A leucine in a loop of the target, a lipoprotein, lies just ahead of a valine and a proline, forming a small hydrophobic ridge beside strands bearing serines and histidines. The starting design, a 91-residue minibinder, meets this surface mainly with its fourth and fifth helices.

Target sequence: MMKKSLLLLGSCLLTAACSTTQVSTPAPKEVKTAGQLNCSPTELCPSLLVKWNENQKNQLRVDVHLSSSYNFYDINALTFDIDGKRFNYESAQATEKKNVSRLVPKHSTTYFVIPSQFLQEFKNAQNVNVLIKTDKGTIERNMYSPQKQSSVYKNFMQLYQNSK

Starting design: SMIRELAYIVKNYKRKEAKEKIYEYLKEQVDNEEFGKLLKAVKDLDKKERKEIVYHWIDRQAYVNEVELTEDELDKLAEIAVEAVNKILEQ

This is the structural model for those sequences.
């Protein structure tokens, strides 16, 4: 009788241990969102794809993509100009160059590895420009102003808010 | 997104029907912010310049929204989109 009661208490403990599924963390999260800088439809407009993985919390991957009917680009550097303060990053690899189809423009793509802590620099920003250094010159486009927020800015701020 | 609907049409309909469906869809989208900006930017351009900008716009929309299209699907969509834009602007 007493041994059965002790086994029932042990079963309650095993039931509590089986409840460890309630303590399980969510599956690892990955963020992968693409956006564009503030551009007119007629100008060369860089696309930025931001990637973050919960298993590598300390870094972001930013893919920079240029489309042109006429040129491939070597994309060498990515600079964020936040209220006049510059944060410079060098490409993590040689630019991948691709002809996608007969009709659509040439693709030039590379990526940058950026500390996740960098996202804090946007917190009180009033103006953000992005500079992309290429073999054919530097492309400067607005990412954020009080009047206009790019989808790239929205993606970066979504990441920042989710990382707090 | 607009580009996902366009991609669905190109993947599921033959060119003649895809042209009709894409034209009707884009005609309904003239007040969409991004498409409206495209229309304004190309309305006064010659057809060669307009075509190039529309091709760039389609390619960019597919890339930004992570829409997977084969080379043939992308070209089909790009050509049909130019025809639709021309038709909308000539009304």
């Amino acid at each position: 009788m007493m041994k059965k009661s002790l086994l029932l208490l042990g079963s309650c403990l095993l039931t509590a241990a089986c409840s460890t599924t309630q303590v399980s963390t969510p599956a690892p999260k990955e963020v992968k969102t693409a956006g564009q800088l503030n551009c007119s439809p007629t100008e060369l407009c860089p696309s930025l794809l931001v990637k973050w993985n919960e298993n590598q919390k300390n870094q972001l991957r930013v893919d920079v993509h240029l489309s042109s009917s006429y040129n491939f680009y070597d994309i060498n550097a990515l600079t964020f100009d936040i209220d006049g303060k510059r944060f410079n990053y060098e490409s993590a690899q040689a630019t991948e160059k691709k002809n996608v189809s007969r009709l659509v423009p040439k693709h030039s793509t590379t990526y940058f590895v950026i500390p996740s802590q960098f996202l804090q620099e946007f917190k009180n920003a009033q103006n953000v420009n992005v500079l992309i250094k290429t073999d054919k010159g530097t492309i400067e486009r607005n990412m954020y102003s009080p009047q206009k927020q790019s989808s790239v800015y929205k993606n970066f701020m979504q990441l920042y808010q989710n990382s707090k | 997104s607009m580009i996902r609907e366009l991609a669905y049409i190109v993947k599921n309909y033959k060119r003649k029907e895809a042209k009709e469906k894409i034209y009707e869809y884009l005609k309904e989208q003239v007040d969409n912010e991004e498409f409206g900006k495209l229309l304004k930017a190309v309305k006064d351009l010659d057809k060669k310049e307009r075509k190039e900008i529309v091709y760039h716009w389609i390619d960019r929309q597919a890339y930004v929204n992570e829409v997977e299209l084969t080379e043939d699907e992308l070209d089909k969509l790009a050509e049909i989109a130019v025809e639709a834009v021309n038709k909308i602007l000539e009304q």

All structures and binding changes here come from a computational model, and none is measured. Each candidate is compared with the working design, the best one so far. Edits always refer to the binder.

## Candidate 1: Ala41Ile and Tyr63Phe

How does the variant with Ala41Ile and Tyr63Phe fare against the working design?

Result: It is predicted to fare worse. Ala41, in helix 3, rests against the target's Pro41, while Tyr63, in helix 4, lies on the target's Ser47 and His65. The edits add bulk at the first site and remove a hydroxyl at the second. The model cannot place the variant reliably, and neither edit can be singled out. Both are dropped.

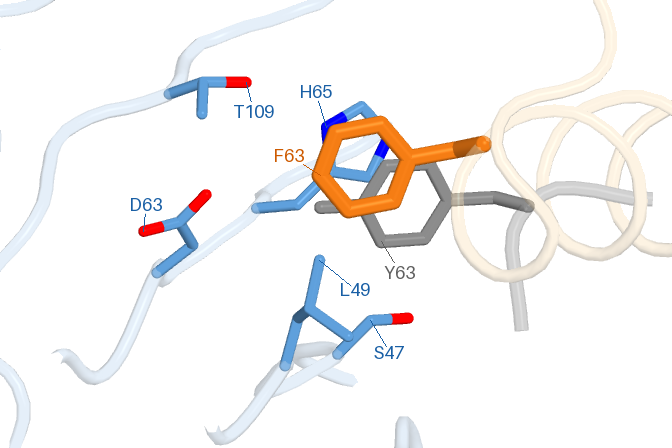
Tyr63Phe near the target's Ser47, Leu49 and His65, with the old side chain gray, the new one orange and target residues blue. The close-ups each come from a single predicted structure, whose polar contacts are dashed; only those that persist from model to model count as bonds in the text.

## Candidate 2: Glu24Lys

Is there any binding penalty from Glu24Lys?

Result: None is predicted, and no bonus either. Position 24, in helix 2, has no lasting contact with the target as either residue, which probably explains why reversing its charge matters so little. A backbone hydrogen bond appears between the binder's Val64 and the target's Ala34, without evident benefit. Glu24 stays.

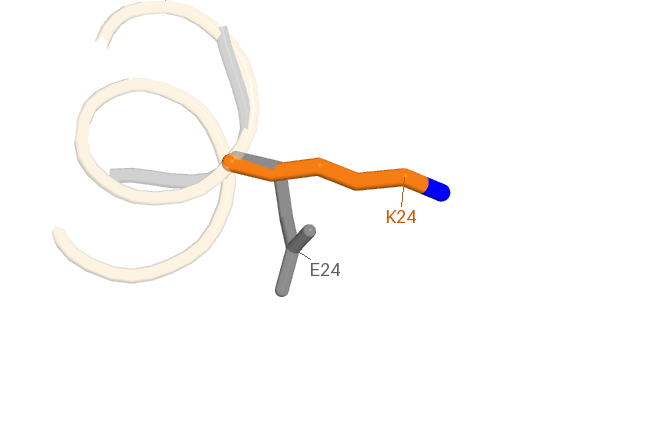
Glu24Lys, with no target residue close enough to be drawn.

## Candidate 3: Tyr63Ala and Glu79Leu

What are Tyr63Ala and Glu79Leu likely to do to binding?

Result: The model expects them to diminish it. Alanine removes the ring that covers the target's Ser47 and His65, and leucine replaces a helix 5 glutamate that leans on the target's Leu103. No dependable complex emerges. Lost coverage is a plausible cause, but the two effects cannot be separated, and neither edit is kept.

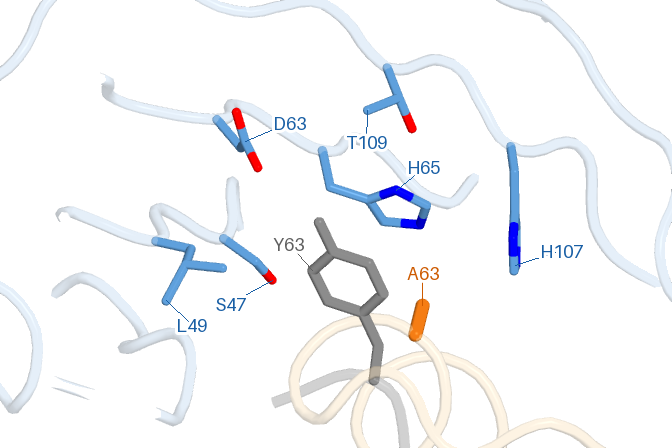
Tyr63Ala beside the target's Ser47, His65 and His107.

## Candidate 4: Leu38Ala

What is the effect of Leu38Ala on binding?

Result: Unfavourable: predicted binding suffers. Leu38, in helix 3, only grazes the target's Pro41, yet with alanine the binder's placement becomes uncertain. So slight a contact hardly explains this; the leucine may help hold the binder's own helices together. It is retained.

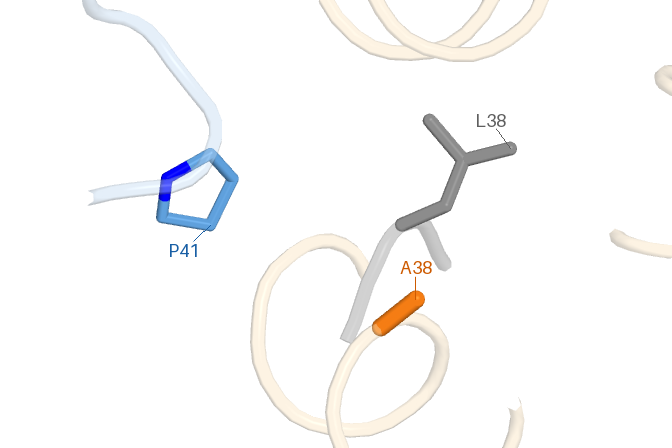
Leu38Ala near the target's Pro41.

## Candidate 5: Asp75Asn

Following Asp75Asn, how does the binder compare with the working design?

Result: It is predicted to bind worse. Asp75, in helix 5, hydrogen bonds to the target's Ser101 and to the backbone of Arg102 and Leu103, and also rests on Leu103. Asparagine has nearly the same shape but lacks the charge and swaps an accepting oxygen for a donor. No reliable arrangement is found, suggesting that this loop prefers a carboxylate. Asp75 stays.

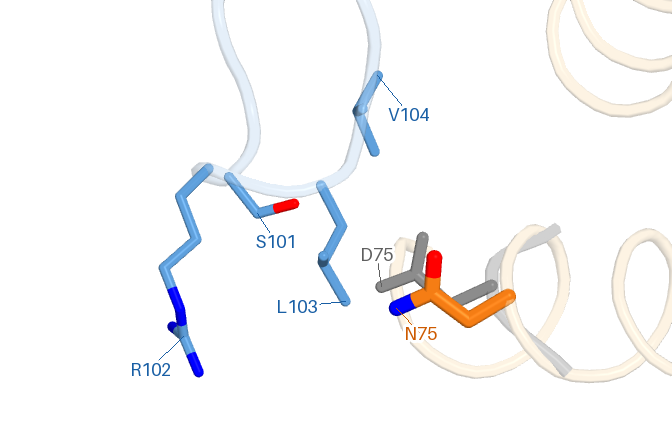
Asp75Asn at the target loop running from Ser101 to Val104.

## Candidate 6: His56Asn

In the model, does His56Asn tighten or loosen the complex?

Result: It tightens the modelled complex. His56, in helix 4, presses against the target's Ser68, Ser69 and Pro105 and hydrogen bonds to Ser69. Asparagine keeps that bond and the Pro105 contact while giving up the other packing, and the binder's Arg60 now reaches the target's Cys45. A smaller polar group may let the helix settle more comfortably. Asn56 joins the working design.

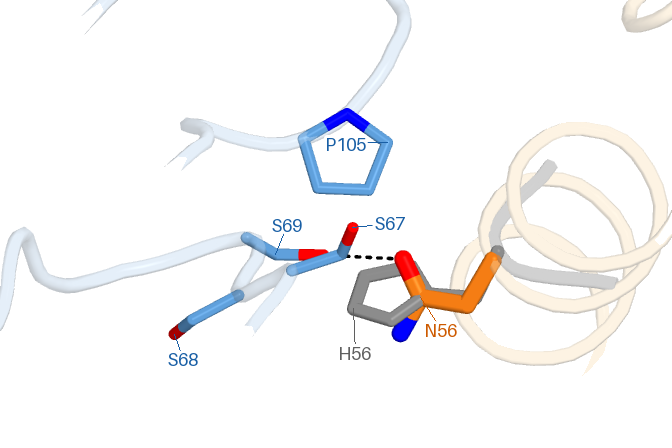
His56Asn among the target's Ser67, Ser68, Ser69 and Pro105.

## Candidate 7: Glu71Leu

How does the Glu71Leu variant fare against the working design?

Result: It is predicted to fare far worse. Glu71, in helix 5, lies against the target's Val100 and Ser101. Leucine might seem a natural partner for valine, but the model loses any clear placement of the binder. The glutamate's charge may suit this loop, which also carries the target's Lys98 and Arg102. The edit is discarded.

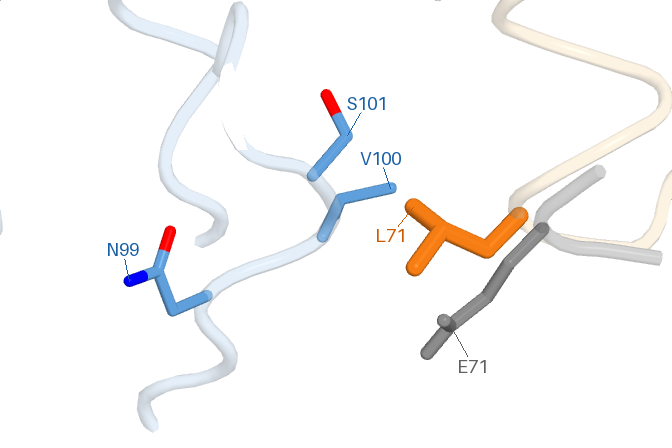
Glu71Leu beside the target's Asn99, Val100 and Ser101.

## Candidate 8: Ala78Lys

Does Ala78Lys carry a binding penalty?

Result: Yes, a large predicted penalty. Ala78, in helix 5, just brushes the target's Val104, and with lysine there is no trustworthy complex to inspect. A charged group facing the hydrophobic ridge would probably shed water without finding a partner. Alanine remains.

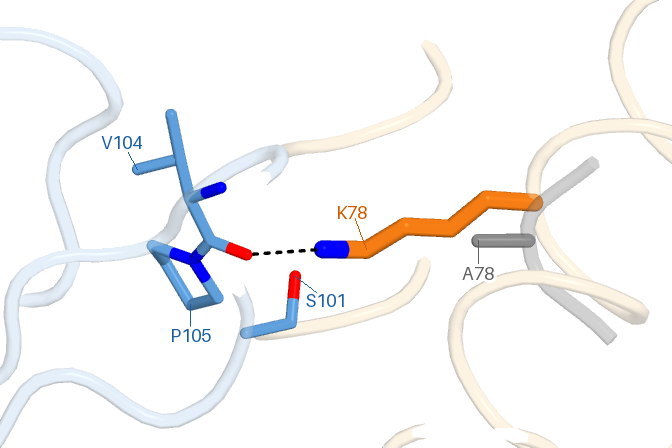
Ala78Lys near the target's Ser101, Val104 and Pro105.

## Candidate 9: Tyr63Phe

What is Tyr63Phe alone likely to do to binding?

Result: It is expected to diminish it. Phenylalanine still lies on the target's His65 but loses tyrosine's contact with Ser47. The binder's Arg60 gains a hydrogen bond to the target's Gln36, which does not compensate. The hydroxyl end may help an aromatic ring fit this partly polar strand surface. Tyr63 stays.

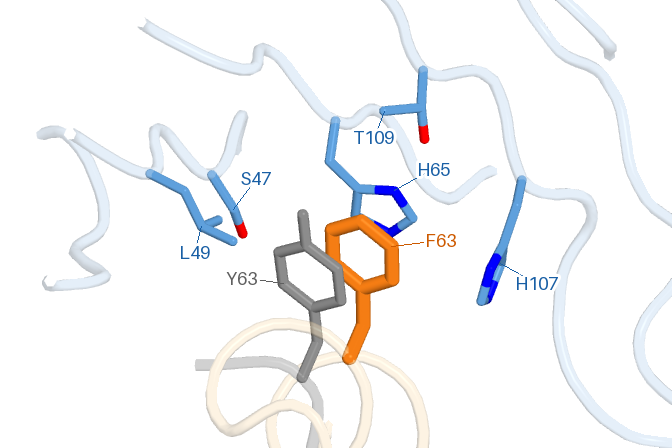
Tyr63Phe among the target's Ser47, Leu49, His65 and His107.

## Candidate 10: Lys48Gln

How would you characterise the effect of Lys48Gln?

Result: Neutral: computed binding is about the same. Although position 48 belongs to helix 4, neither lysine nor glutamine holds a contact with the target, so the charge appears dispensable. The working design is unchanged.

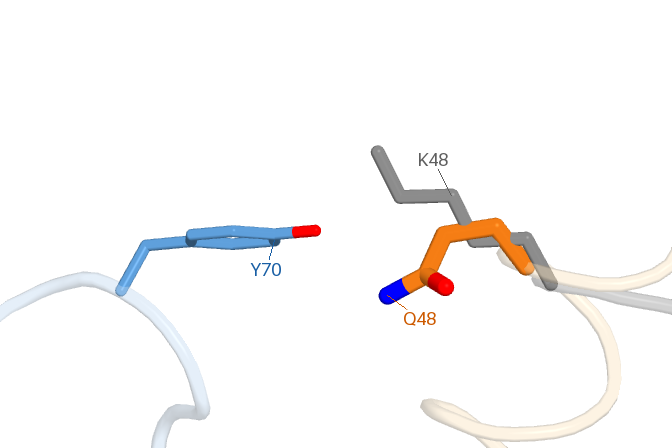
Lys48Gln with the target's Tyr70.

## Candidate 11: Leu45Lys, Tyr63Phe and Val64Gln

After Leu45Lys, Tyr63Phe and Val64Gln, how does the binder compare with the working design?

Result: It is predicted to bind far worse. Leu45 sits in a binder loop with no stable target contact. Val64, in helix 4, lies on the target's Gly35 and Gln36, and glutamine puts a longer, polar group there. The model cannot settle on a complex. Tyr63Phe is already unfavourable alone, and the larger loss suggests a further cost from one or both companions. All are dropped.

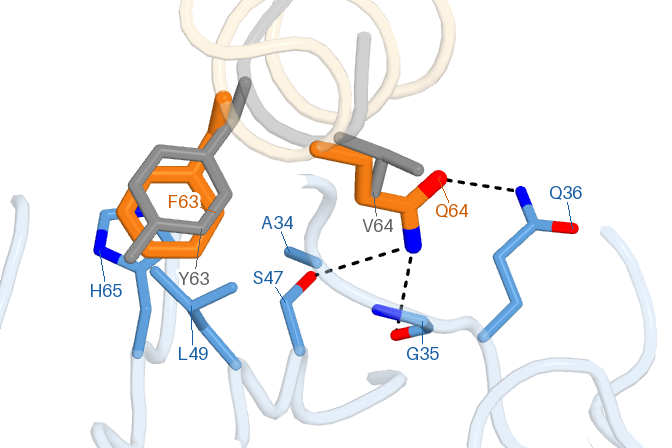
Val64Gln and Tyr63Phe near the target's Gly35, Gln36, Ser47 and His65.

## Candidate 12: Lys48Met, Tyr55Trp and Glu71Asp

Do Lys48Met, Tyr55Trp and Glu71Asp tighten or loosen the complex?

Result: Together they loosen the modelled complex. Position 48 still makes no lasting contact. In helix 4, Trp55 keeps tyrosine's contact with the target's Leu103 and adds Pro105 and a hydrogen bond to the Leu103 backbone, while the binder's Asp75 loses its bond to that backbone. The shorter Asp71 leaves the target's Val100 and Ser101 and only skims Lys98. These losses may outweigh the gains, though no edit is isolated. None is kept.

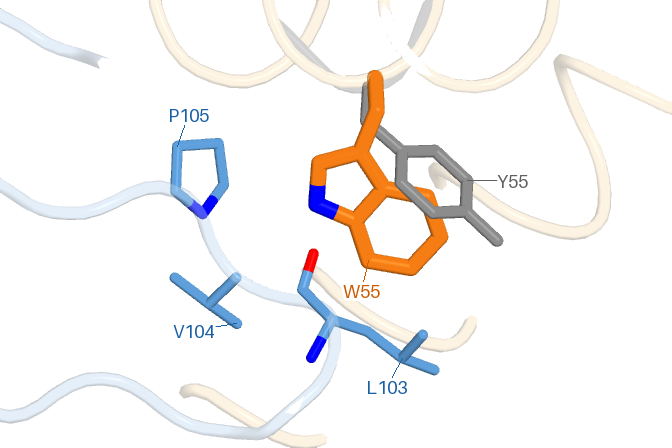
Tyr55Trp against the target's Leu103, Val104 and Pro105.

## Candidate 13: Glu66Met

How does the Glu66Met variant fare against the working design?

Result: It is predicted to fare better. Glu66, in the loop after helix 4, forms a salt bridge with the target's Lys32 in the starting design, but in the working design it merely brushes Lys32 and Leu49. Methionine lies along the target's Lys32, Thr33 and Ala34. Its flexible, nonpolar chain probably gains more from covering this strand than the loosely engaged charge provides. Met66 is carried forward.

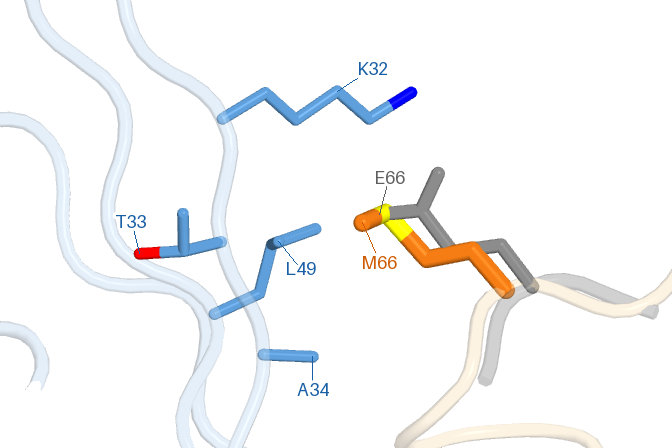
Glu66Met beside the target's Lys32, Thr33, Ala34 and Leu49.

## Candidate 14: Glu71Lys

Is there any binding penalty from Glu71Lys?

Result: Yes, the model predicts one. Lysine preserves the contacts with the target's Val100 and Ser101, but the binder's Asp75 loses its hydrogen bonds to the backbone of Arg102 and Leu103. A positive charge may unsettle the fit against this basic loop. Together with the leucine and aspartate variants, this suggests that both charge and reach matter. Glu71 stays.

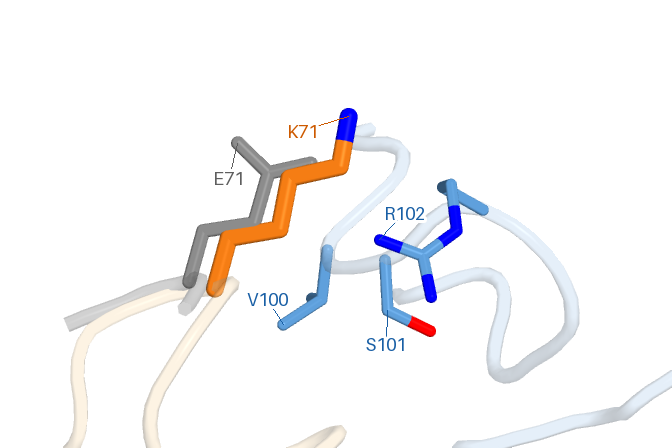
Glu71Lys near the target's Val100, Ser101 and Arg102.

## Candidate 15: Tyr63Asn

What is Tyr63Asn likely to do to binding?

Result: It is expected to diminish it greatly. Asparagine touches and hydrogen bonds to the target's His65 but loses Ser47. The binder's Val64 and Met66 pick up the target's Ala34 and Leu49, respectively, while Asp75 loses its backbone bonds to Arg102 and Leu103. A small polar group seems a poor replacement for tyrosine's nonpolar surface, and may shift the whole binder. The edit is rejected.

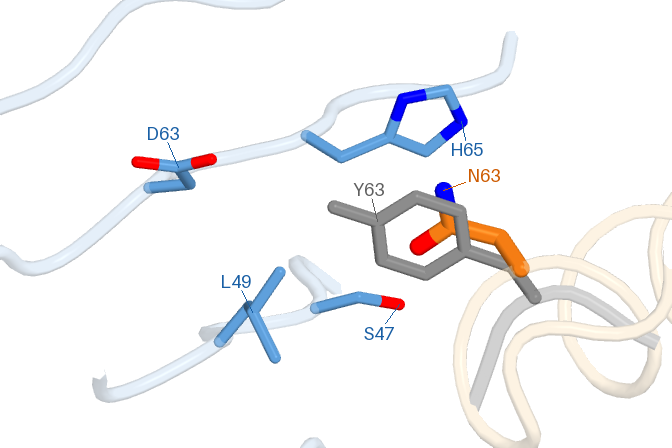
Tyr63Asn among the target's Ser47, Leu49 and His65.

## Candidate 16: Tyr63Ile and Ala78Met

What is the combined effect of Tyr63Ile and Ala78Met?

Result: Favourable: predicted binding improves. Isoleucine keeps contact with the target's His65 but not Ser47. Where Ala78 only grazes the target's Val104, methionine spreads over Leu103, Val104 and Pro105. The binder's Asp75 loses its bond to the Arg102 backbone. Covering the ridge with an uncharged chain is a plausible gain and fits the contrast with lysine, but neither edit is tested alone. Both enter the working design.

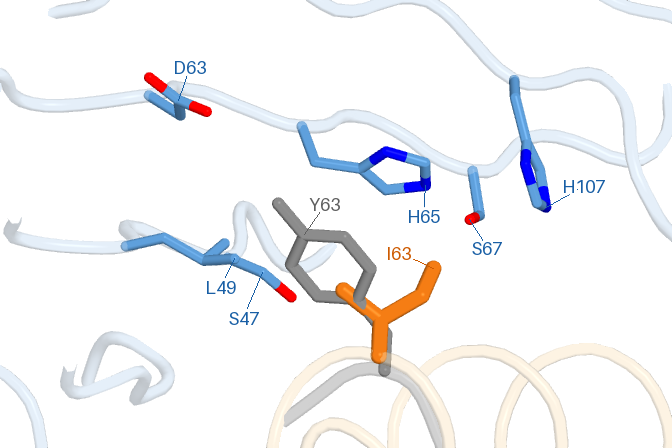
Tyr63Ile near the target's Ser47, His65 and His107.

## Candidate 17: Ala41Val and Glu52Lys

Following Ala41Val and Glu52Lys, how does the binder compare with the working design?

Result: It is predicted to bind worse. Valine still meets the target's Pro41, and Lys52, in helix 4, touches and hydrogen bonds to the target's Tyr70 as glutamate does. The changes lie elsewhere: the binder's Asn56 trades its bond to Ser69 for one to the Ser67 backbone, and Met78 slips off Pro105. Added bulk or reversed charge could cause such a shift. Neither edit is kept.

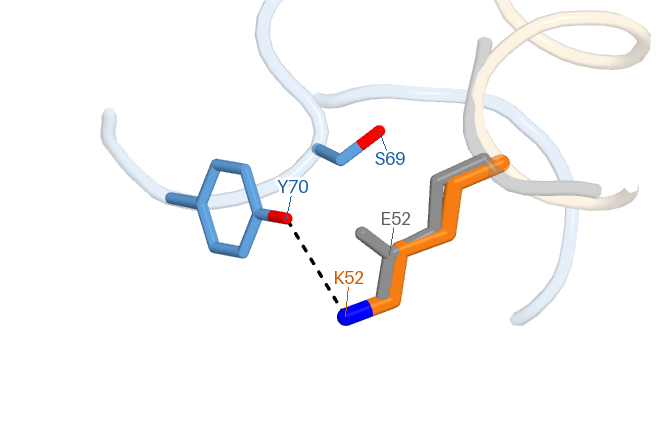
Glu52Lys beside the target's Ser69 and Tyr70.

## Candidate 18: Lys51Ala, Tyr55Arg and Asp59His

Do Lys51Ala, Tyr55Arg and Asp59His, all in helix 4, tighten or loosen the complex?

Result: They tighten the modelled complex. Position 51 has no lasting target contact before or after. Arg55 keeps the contact with the target's Leu103, adds Pro105 and hydrogen bonds to the Leu103 backbone. His59 gives up aspartate's hydrogen bond to the target's His107, but keeps the one to Ser67 and packs against Ser67, Pro105 and His107.

The binder's Arg60 also bonds to the target's Gln36 and Ile63 reaches His107, while Glu79 leaves Leu103. Fuller packing may explain the gain, but the credit belongs to the set, especially as Trp55 makes similar contacts in a losing candidate. All three edits are kept.

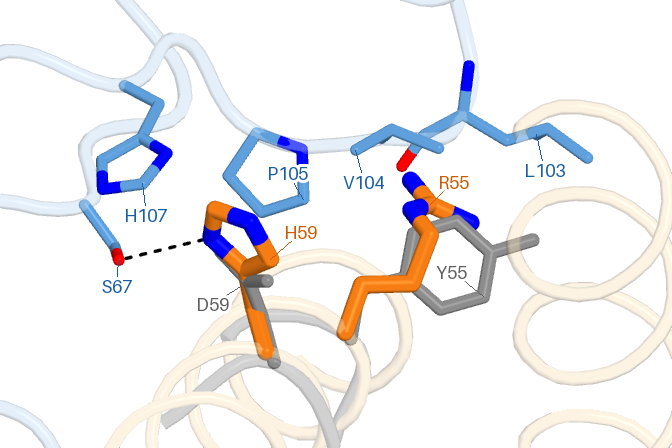
Asp59His and Tyr55Arg against the target's Ser67, Leu103, Pro105 and His107.

## What this target wants

The best design is candidate 18, which carries Lys51Ala, Tyr55Arg, His56Asn, Asp59His, Tyr63Ile, Glu66Met and Ala78Met. It is predicted to bind far better than the starting design, and the model is confident of its interface.

Final design: SMIRELAYIVKNYKRKEAKEKIYEYLKEQVDNEEFGKLLKAVKDLDKKERAEIVRNWIHRQAIVNMVELTEDELDKLMEIAVEAVNKILEQ

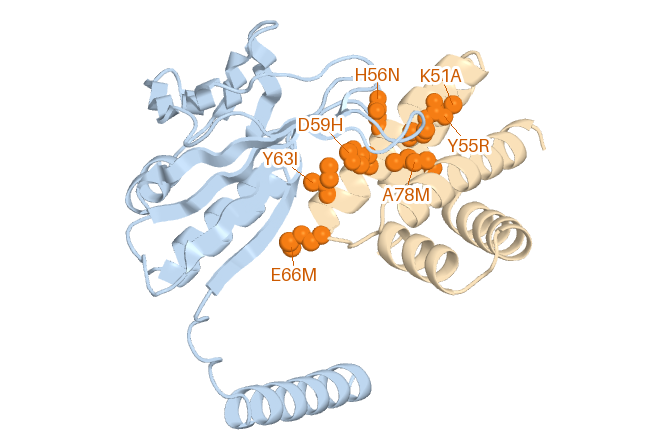
The whole final complex, with the target pale blue, the binder pale orange and side chains that differ from the start as orange spheres.

The predictions favour nonpolar cover on the target's Leu103 to Pro105 ridge, supplied by the binder's Leu74, Met78 and the stem of Arg55. Beside it they favour acids, with Glu71 against the target's Val100 and Asp75 bonding to Ser101.

Along helix 4, the favoured side chains combine packing with hydrogen bonds: Glu52 to the target's Tyr70, a compact Asn56 to Ser69, His59 to Ser67 and Arg60 to Gln36. Nonpolar residues complete the surface, with Ile53 on the target's Thr42, Ile63 on His65 and His107, Val64 on Gly35 and Gln36, and Met66 on Lys32 and Thr33. Of the adopted edits, only His56Asn and Glu66Met show a predicted benefit in isolation.

The predictions argue against lysine at binder position 78, replacing the acids at 71 and 75, trimming Leu38, and phenylalanine or asparagine at 63. Enlarging Ala41 or putting alanine at 63 also looks unpromising, though these appear only in combinations. Changing the charge at 24 or 48, where there is no lasting target contact, makes little predicted difference.